Designing a minibinder against a Terrabacteria flavin-nucleotide-binding protein

This site on a putative flavin-nucleotide-binding protein from the Terrabacteria group poses a problem of mixed chemistry. Greasy side chains lie among charged groups, tyrosine hydroxyls and loop backbone, so a binder has to cover nonpolar surface without stranding polar atoms. All structures and changes in binding described here come from computation, not experiment.

Target sequence: MPDEAVRRELDKPIARELLRTAPLARIAYHGPDGFPRVVPVGFHWDGTHVVICTVPTAAKVAALRADERVALTIDTATEPPRALLLRGTARIEVVDGVPDEYLMANRKTGDPARWRVFEQQVRDLYDRMAKIRVTPVWA

Starting design: MDLKDELLEFFDDQEDDLLSNPEINEGTKKVVRRFFRMLRRMAREGENESDYYSAYQFFYKNVHNFF

The 67-residue binder meets the target mainly through its second and third helices. Each variant is built on the current lead, at first the starting design, and compared with it. Swapped residues are always the binder's, and the partners they touch are the target's.

1. T28I replaces a helix 2 threonine that makes several hydrogen bonds with the target's Thr57. The result is a large predicted loss. Ile28 only packs against Thr57, which suggests that this loop needs a polar partner more than a greasy one.

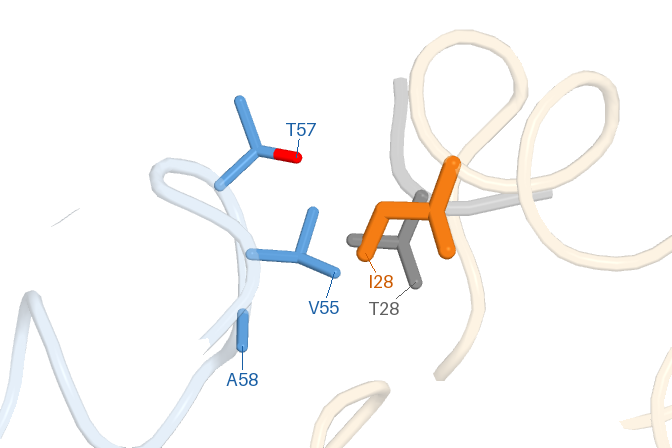
T28I near Val55, Thr57 and Ala58, with the old side chain gray, the new one orange and target residues blue. Here and below, any dashes link polar atoms that lie close in one sampled model; the description keeps to bonds found in a majority of the models.

2. F58W enlarges a helix 3 ring that rests on the target's Phe118, Gln121, Val122 and Leu125. The swap is computed to be unfavorable. Trp58 reaches Asn106 but gives up Gln121 and Leu125, probably because the broader indole sits differently on the patch.

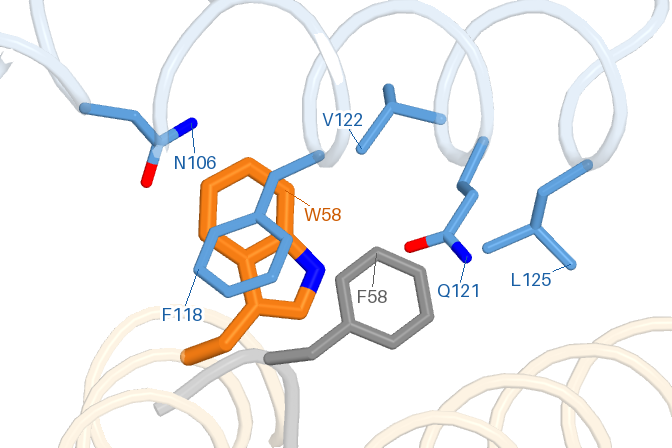
F58W with the target's Asn106, Phe118, Gln121, Val122 and Leu125.

3. F58R puts a positive charge on that same patch and is predicted to impair binding severely. Arg58 hydrogen-bonds to Asn106 but keeps only Phe118 of the original partners, apparently a poor exchange for the nonpolar packing.

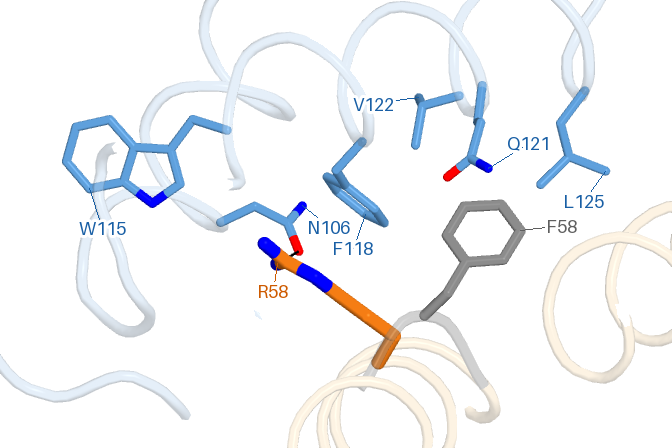
F58R among target residues including Asn106, Phe118 and Leu125.

4. T28S trims the threonine bonded to Thr57, while N65Y replaces an asparagine bonded to the target's Thr54 and Tyr126. Together they give a predicted loss. Ser28 keeps just one bond to Thr57, and Tyr65 spreads toward Val41, Gly42, Cys53 and Tyr102 but drops Tyr126. Either lapse in hydrogen bonding could be responsible.

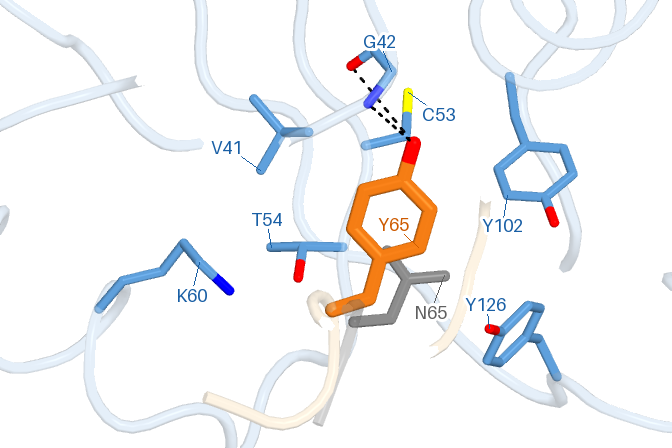
N65Y with target residues including Val41, Cys53, Thr54, Tyr102 and Tyr126.

5. F58M and F66R remove two rings, one from the Phe118 patch and one from the target's Val55. The pair is computed to be strongly unfavorable. No reliable bound arrangement emerges, so the new contacts cannot be described or the blame assigned.

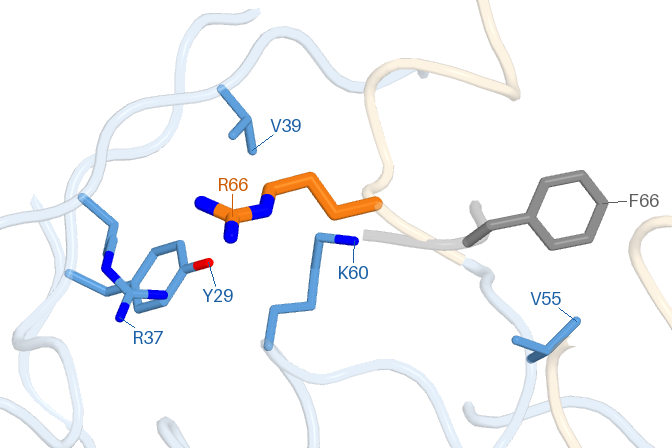
F66R near the target's Tyr29, Arg37, Val39, Val55 and Lys60.

6. S50D changes a helix 3 serine that hydrogen-bonds to the target's Arg114. It brings a predicted gain and becomes the current lead. Asp50 only grazes Arg114, while the binder's Lys61 gains a backbone hydrogen bond to Tyr102. The contacts explain little, though attraction between the added negative charge and the arginine is plausible.

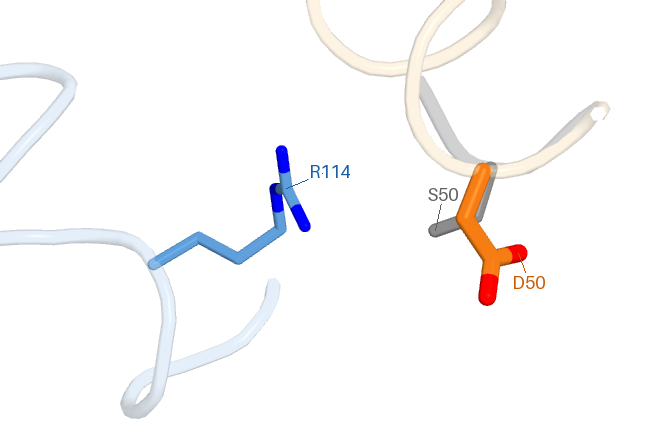
S50D beside the target's Arg114.

7. V31Y enlarges a helix 2 valine lying against the target's Val55 and Tyr126. The swap is predicted to impair binding. Tyr31 keeps both partners and bonds to Asp127, but the binder's Thr28 loses a bond to Thr57 and its Glu23 a salt bridge to Arg37. The ring may push its neighbors out of position.

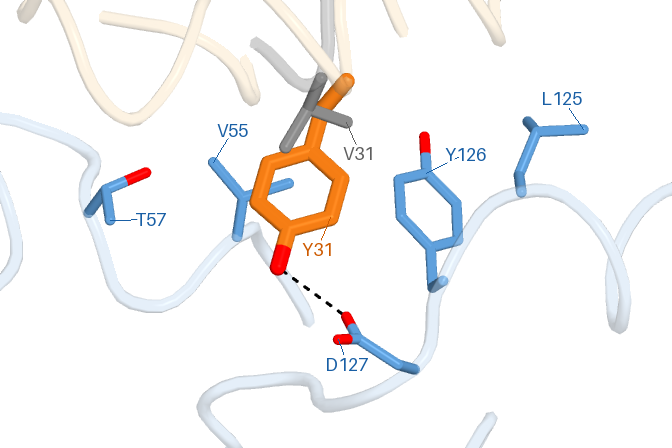
V31Y with the target's Val55, Thr57, Leu125, Tyr126 and Asp127.

8. F58Y adds a hydroxyl to the ring on the Phe118 patch, and F67G strips the terminal residue, whose backbone bonds to the target's Lys60. A large predicted loss follows. Gly67 keeps that bond and adds one to Ala59, while Tyr58 bonds to Tyr102 and leaves Gln121 and Leu125. Its drift recalls tryptophan's, although either swap could carry the cost.

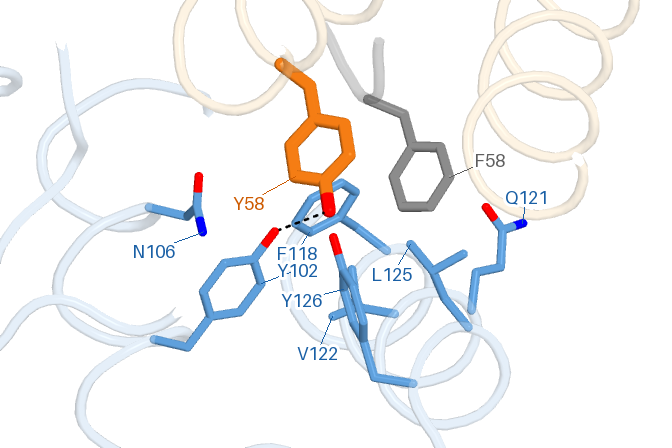
F58Y among target residues including Tyr102, Phe118, Val122 and Leu125.

9. D51N neutralizes an aspartate salt-bridged to the target's Arg114, and F67L changes the terminal residue bonded to Lys60. This variant is computed to be strongly unfavorable. Leu67 preserves the backbone contact, whereas Asn51 makes only a hydrogen bond to Arg114 and the binder's Ser54 loses its own. The missing charge is the likelier cause, but it is not isolated.

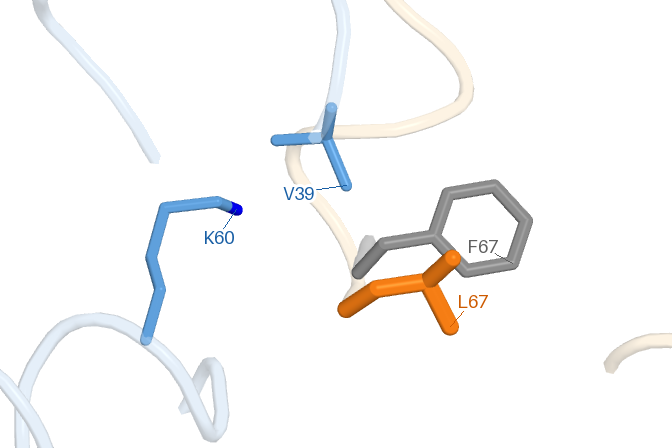
F67L near the target's Val39 and Lys60.

10. F58V puts a short, branched side chain in place of the ring spanning Phe118, Gln121, Val122 and Leu125. The outcome is a predicted loss. Val58 touches only Phe118, suggesting that nonpolar character needs enough reach to go with it.

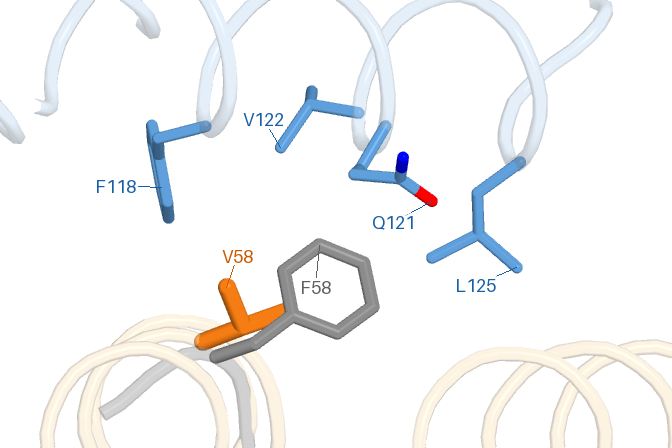
F58V with the target's Phe118, Gln121, Val122 and Leu125.

11. S54W replaces a serine bonded to the target's Arg114, and N62M an asparagine bonded to Tyr102 and Tyr126. The combination is predicted to impair binding. Trp54 lies against Arg114 and Phe118 and bonds to Gln121, while Met62 packs among both tyrosines, Phe118 and Val122. The added packing seems not to repay the original hydrogen bonds.

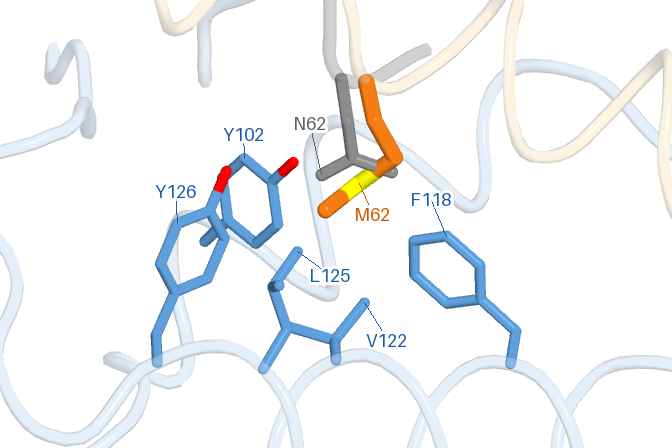
N62M with the target's Tyr102, Phe118, Val122, Leu125 and Tyr126.

12. D51W removes the aspartate paired with Arg114, while N65L replaces the asparagine bonded to Thr54, Tyr102 and Tyr126. The predicted loss is large. Trp51 packs on Arg114, Val117 and Phe118, and Leu65 still touches both tyrosines but cannot bond to them. Both swaps trade polar pairing for packing, so both may contribute.

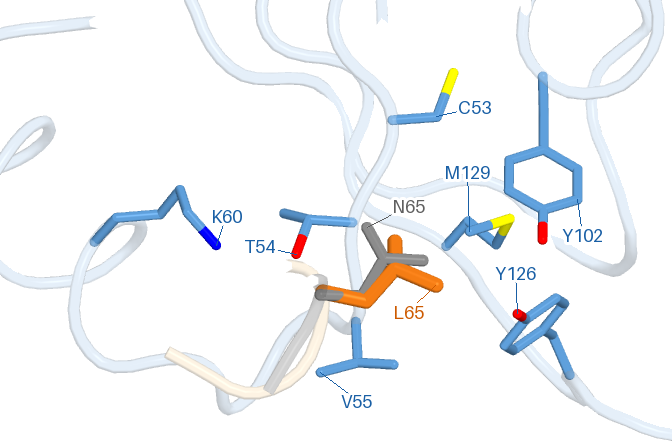
N65L among target residues including Thr54, Tyr102 and Tyr126.

13. M38F stiffens a helix 2 side chain lying on the target's Gln121, Asp124 and Leu125, and D50N neutralizes the aspartate at the edge of Arg114. The pair is computed to be unfavorable. Phe38 exchanges Asp124 for Phe118 and Val122, and Asn50 has no lasting partner. This fits a useful charge at position 50 without proving it.

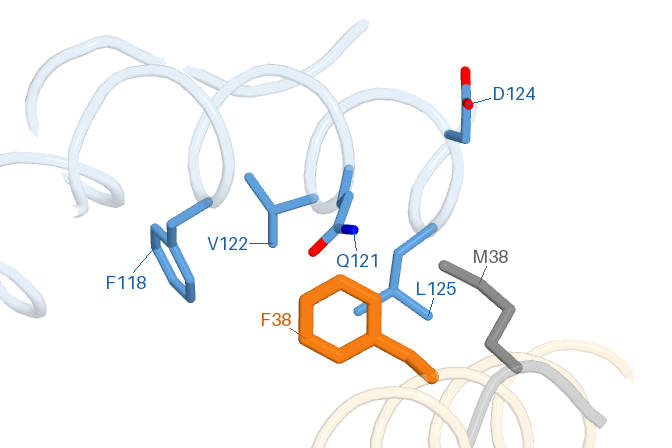
M38F with the target's Phe118, Gln121, Val122, Asp124 and Leu125.

14. G27S adds a side chain where glycine just brushes the target's Thr57, and F66V shrinks the ring resting on Val55. Together they are predicted to impair binding. Ser27 presses on Thr57, Val66 makes only glancing contacts, and the binder shifts on the target. Crowding at the loop or thinner packing could each explain this.

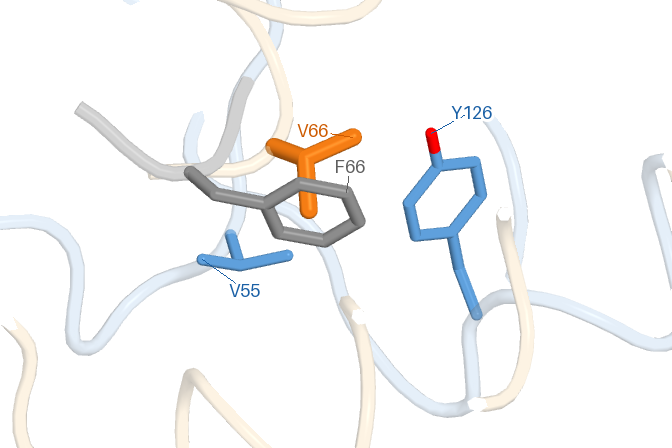
F66V near the target's Val55 and Tyr126.

15. F35L shrinks a helix 2 residue on the target's Leu125, and H64K replaces a histidine that packs on Pro40 and Val41 and bonds to Lys60 through its backbone. The variant is computed to be favorable and becomes the current lead, retaining S50D. Leu35 still touches Leu125, which the binder's Asn62 now reaches too. Lys64 lies along Leu24 and Pro40 and keeps the backbone bond. The more flexible side chains may settle better, though neither can be credited alone.

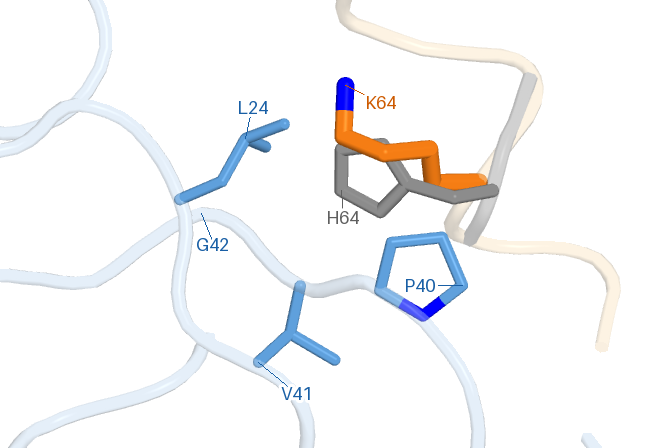
H64K with the target's Leu24, Pro40, Val41 and Gly42.

16. F58G removes the entire side chain from the Phe118 patch, at a large predicted loss. Gly58 scarcely meets Phe118, and neighboring binder residues lose contacts too. The patch is probably left uncovered, and glycine may also loosen the helix.

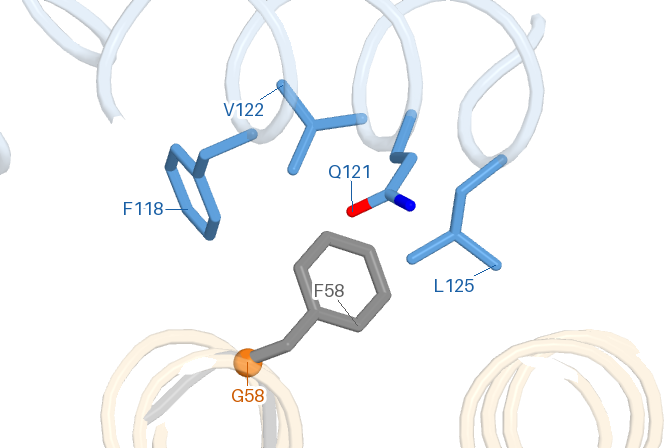
F58G with the target's Phe118, Gln121, Val122 and Leu125.

17. F58A cuts the same ring back to a methyl, while F67Y adds a hydroxyl to the terminal residue bonded to Lys60. The variant is predicted to impair binding. Tyr67 keeps the backbone bond, but Ala58 touches only Phe118, and the binder's Val31 and Met38 lose Leu125. Reduced packing is the likely cause, as with valine.

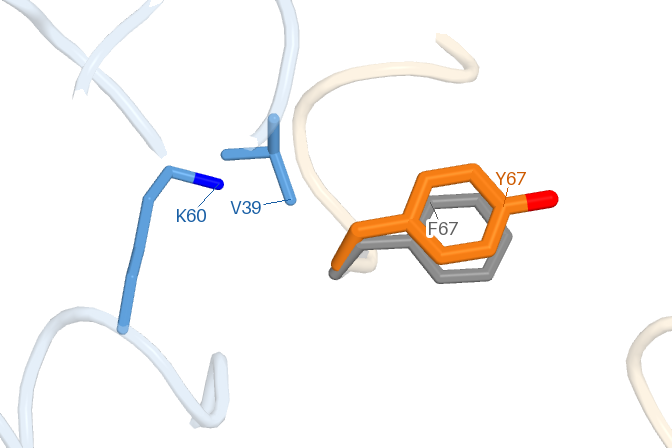
F67Y near the target's Val39 and Lys60.

18. F66I and F67M replace the ring on Val55 and the terminal residue bonded to Lys60. Predicted binding is essentially unchanged, and the current lead stays. Ile66 skims Val55 and Ala58, while Met67 bonds backbone to backbone with Ala59 and Lys60. Neither ring appears essential here.

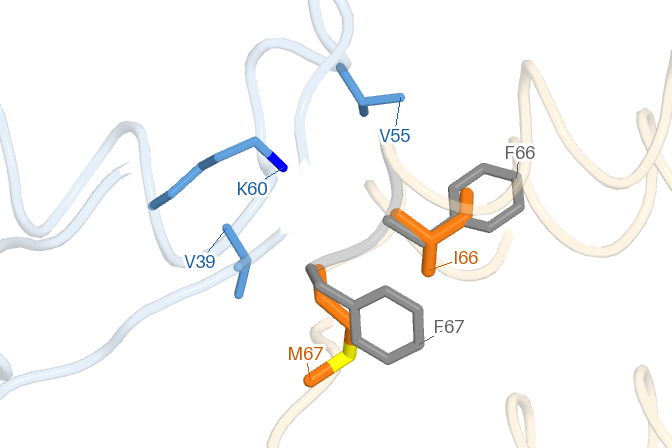
F66I and F67M with the target's Val39, Val55 and Lys60.

The best design is variant 15, carrying F35L, S50D and H64K. Its interface is modelled with confidence, and it shows a large predicted gain over the start.

Final design: MDLKDELLEFFDDQEDDLLSNPEINEGTKKVVRRLFRMLRRMAREGENEDDYYSAYQFFYKNVKNFF

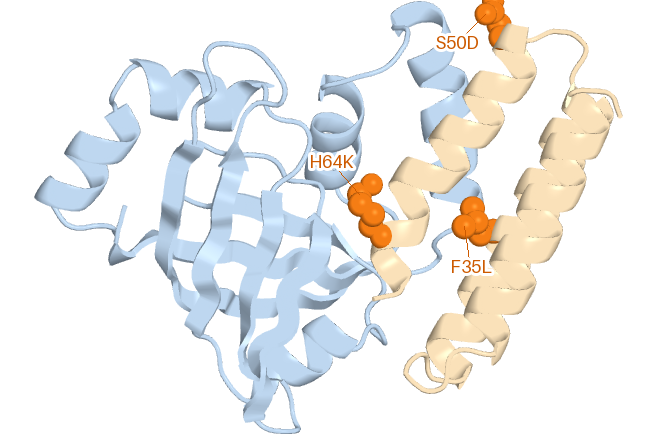
The final complex, with the target pale blue, the binder pale orange and the side chains that differ from the start as orange spheres.

The predictions favor a fitted nonpolar center surrounded by polar pairings. The binder's Phe58 covers the target's Phe118, Gln121, Val122 and Leu125, and every variant that replaces it, whether with something larger, smaller or more polar, is computed to be unfavorable. Beside it, the binder's Val31, Leu35 and Met38 supply aliphatic packing around Leu125.

Around that center, the predictions favor Thr28 bonding to the target's Thr57 loop, Asp50, Asp51 and Ser54 near its Arg114, and Asn62 and Asn65 bonding to its Tyr102 and Tyr126. The binder's Lys64 is accommodated along Leu24 and Pro40. Several of these preferences rest on paired swaps and are correspondingly less certain. Positions 66 and 67 seem to tolerate some other nonpolar side chains, with the last residue contributing mainly its backbone. The changes to avoid are adding bulk at position 31, removing negative charge near Arg114, and trading established hydrogen bonds for extra greasy contact.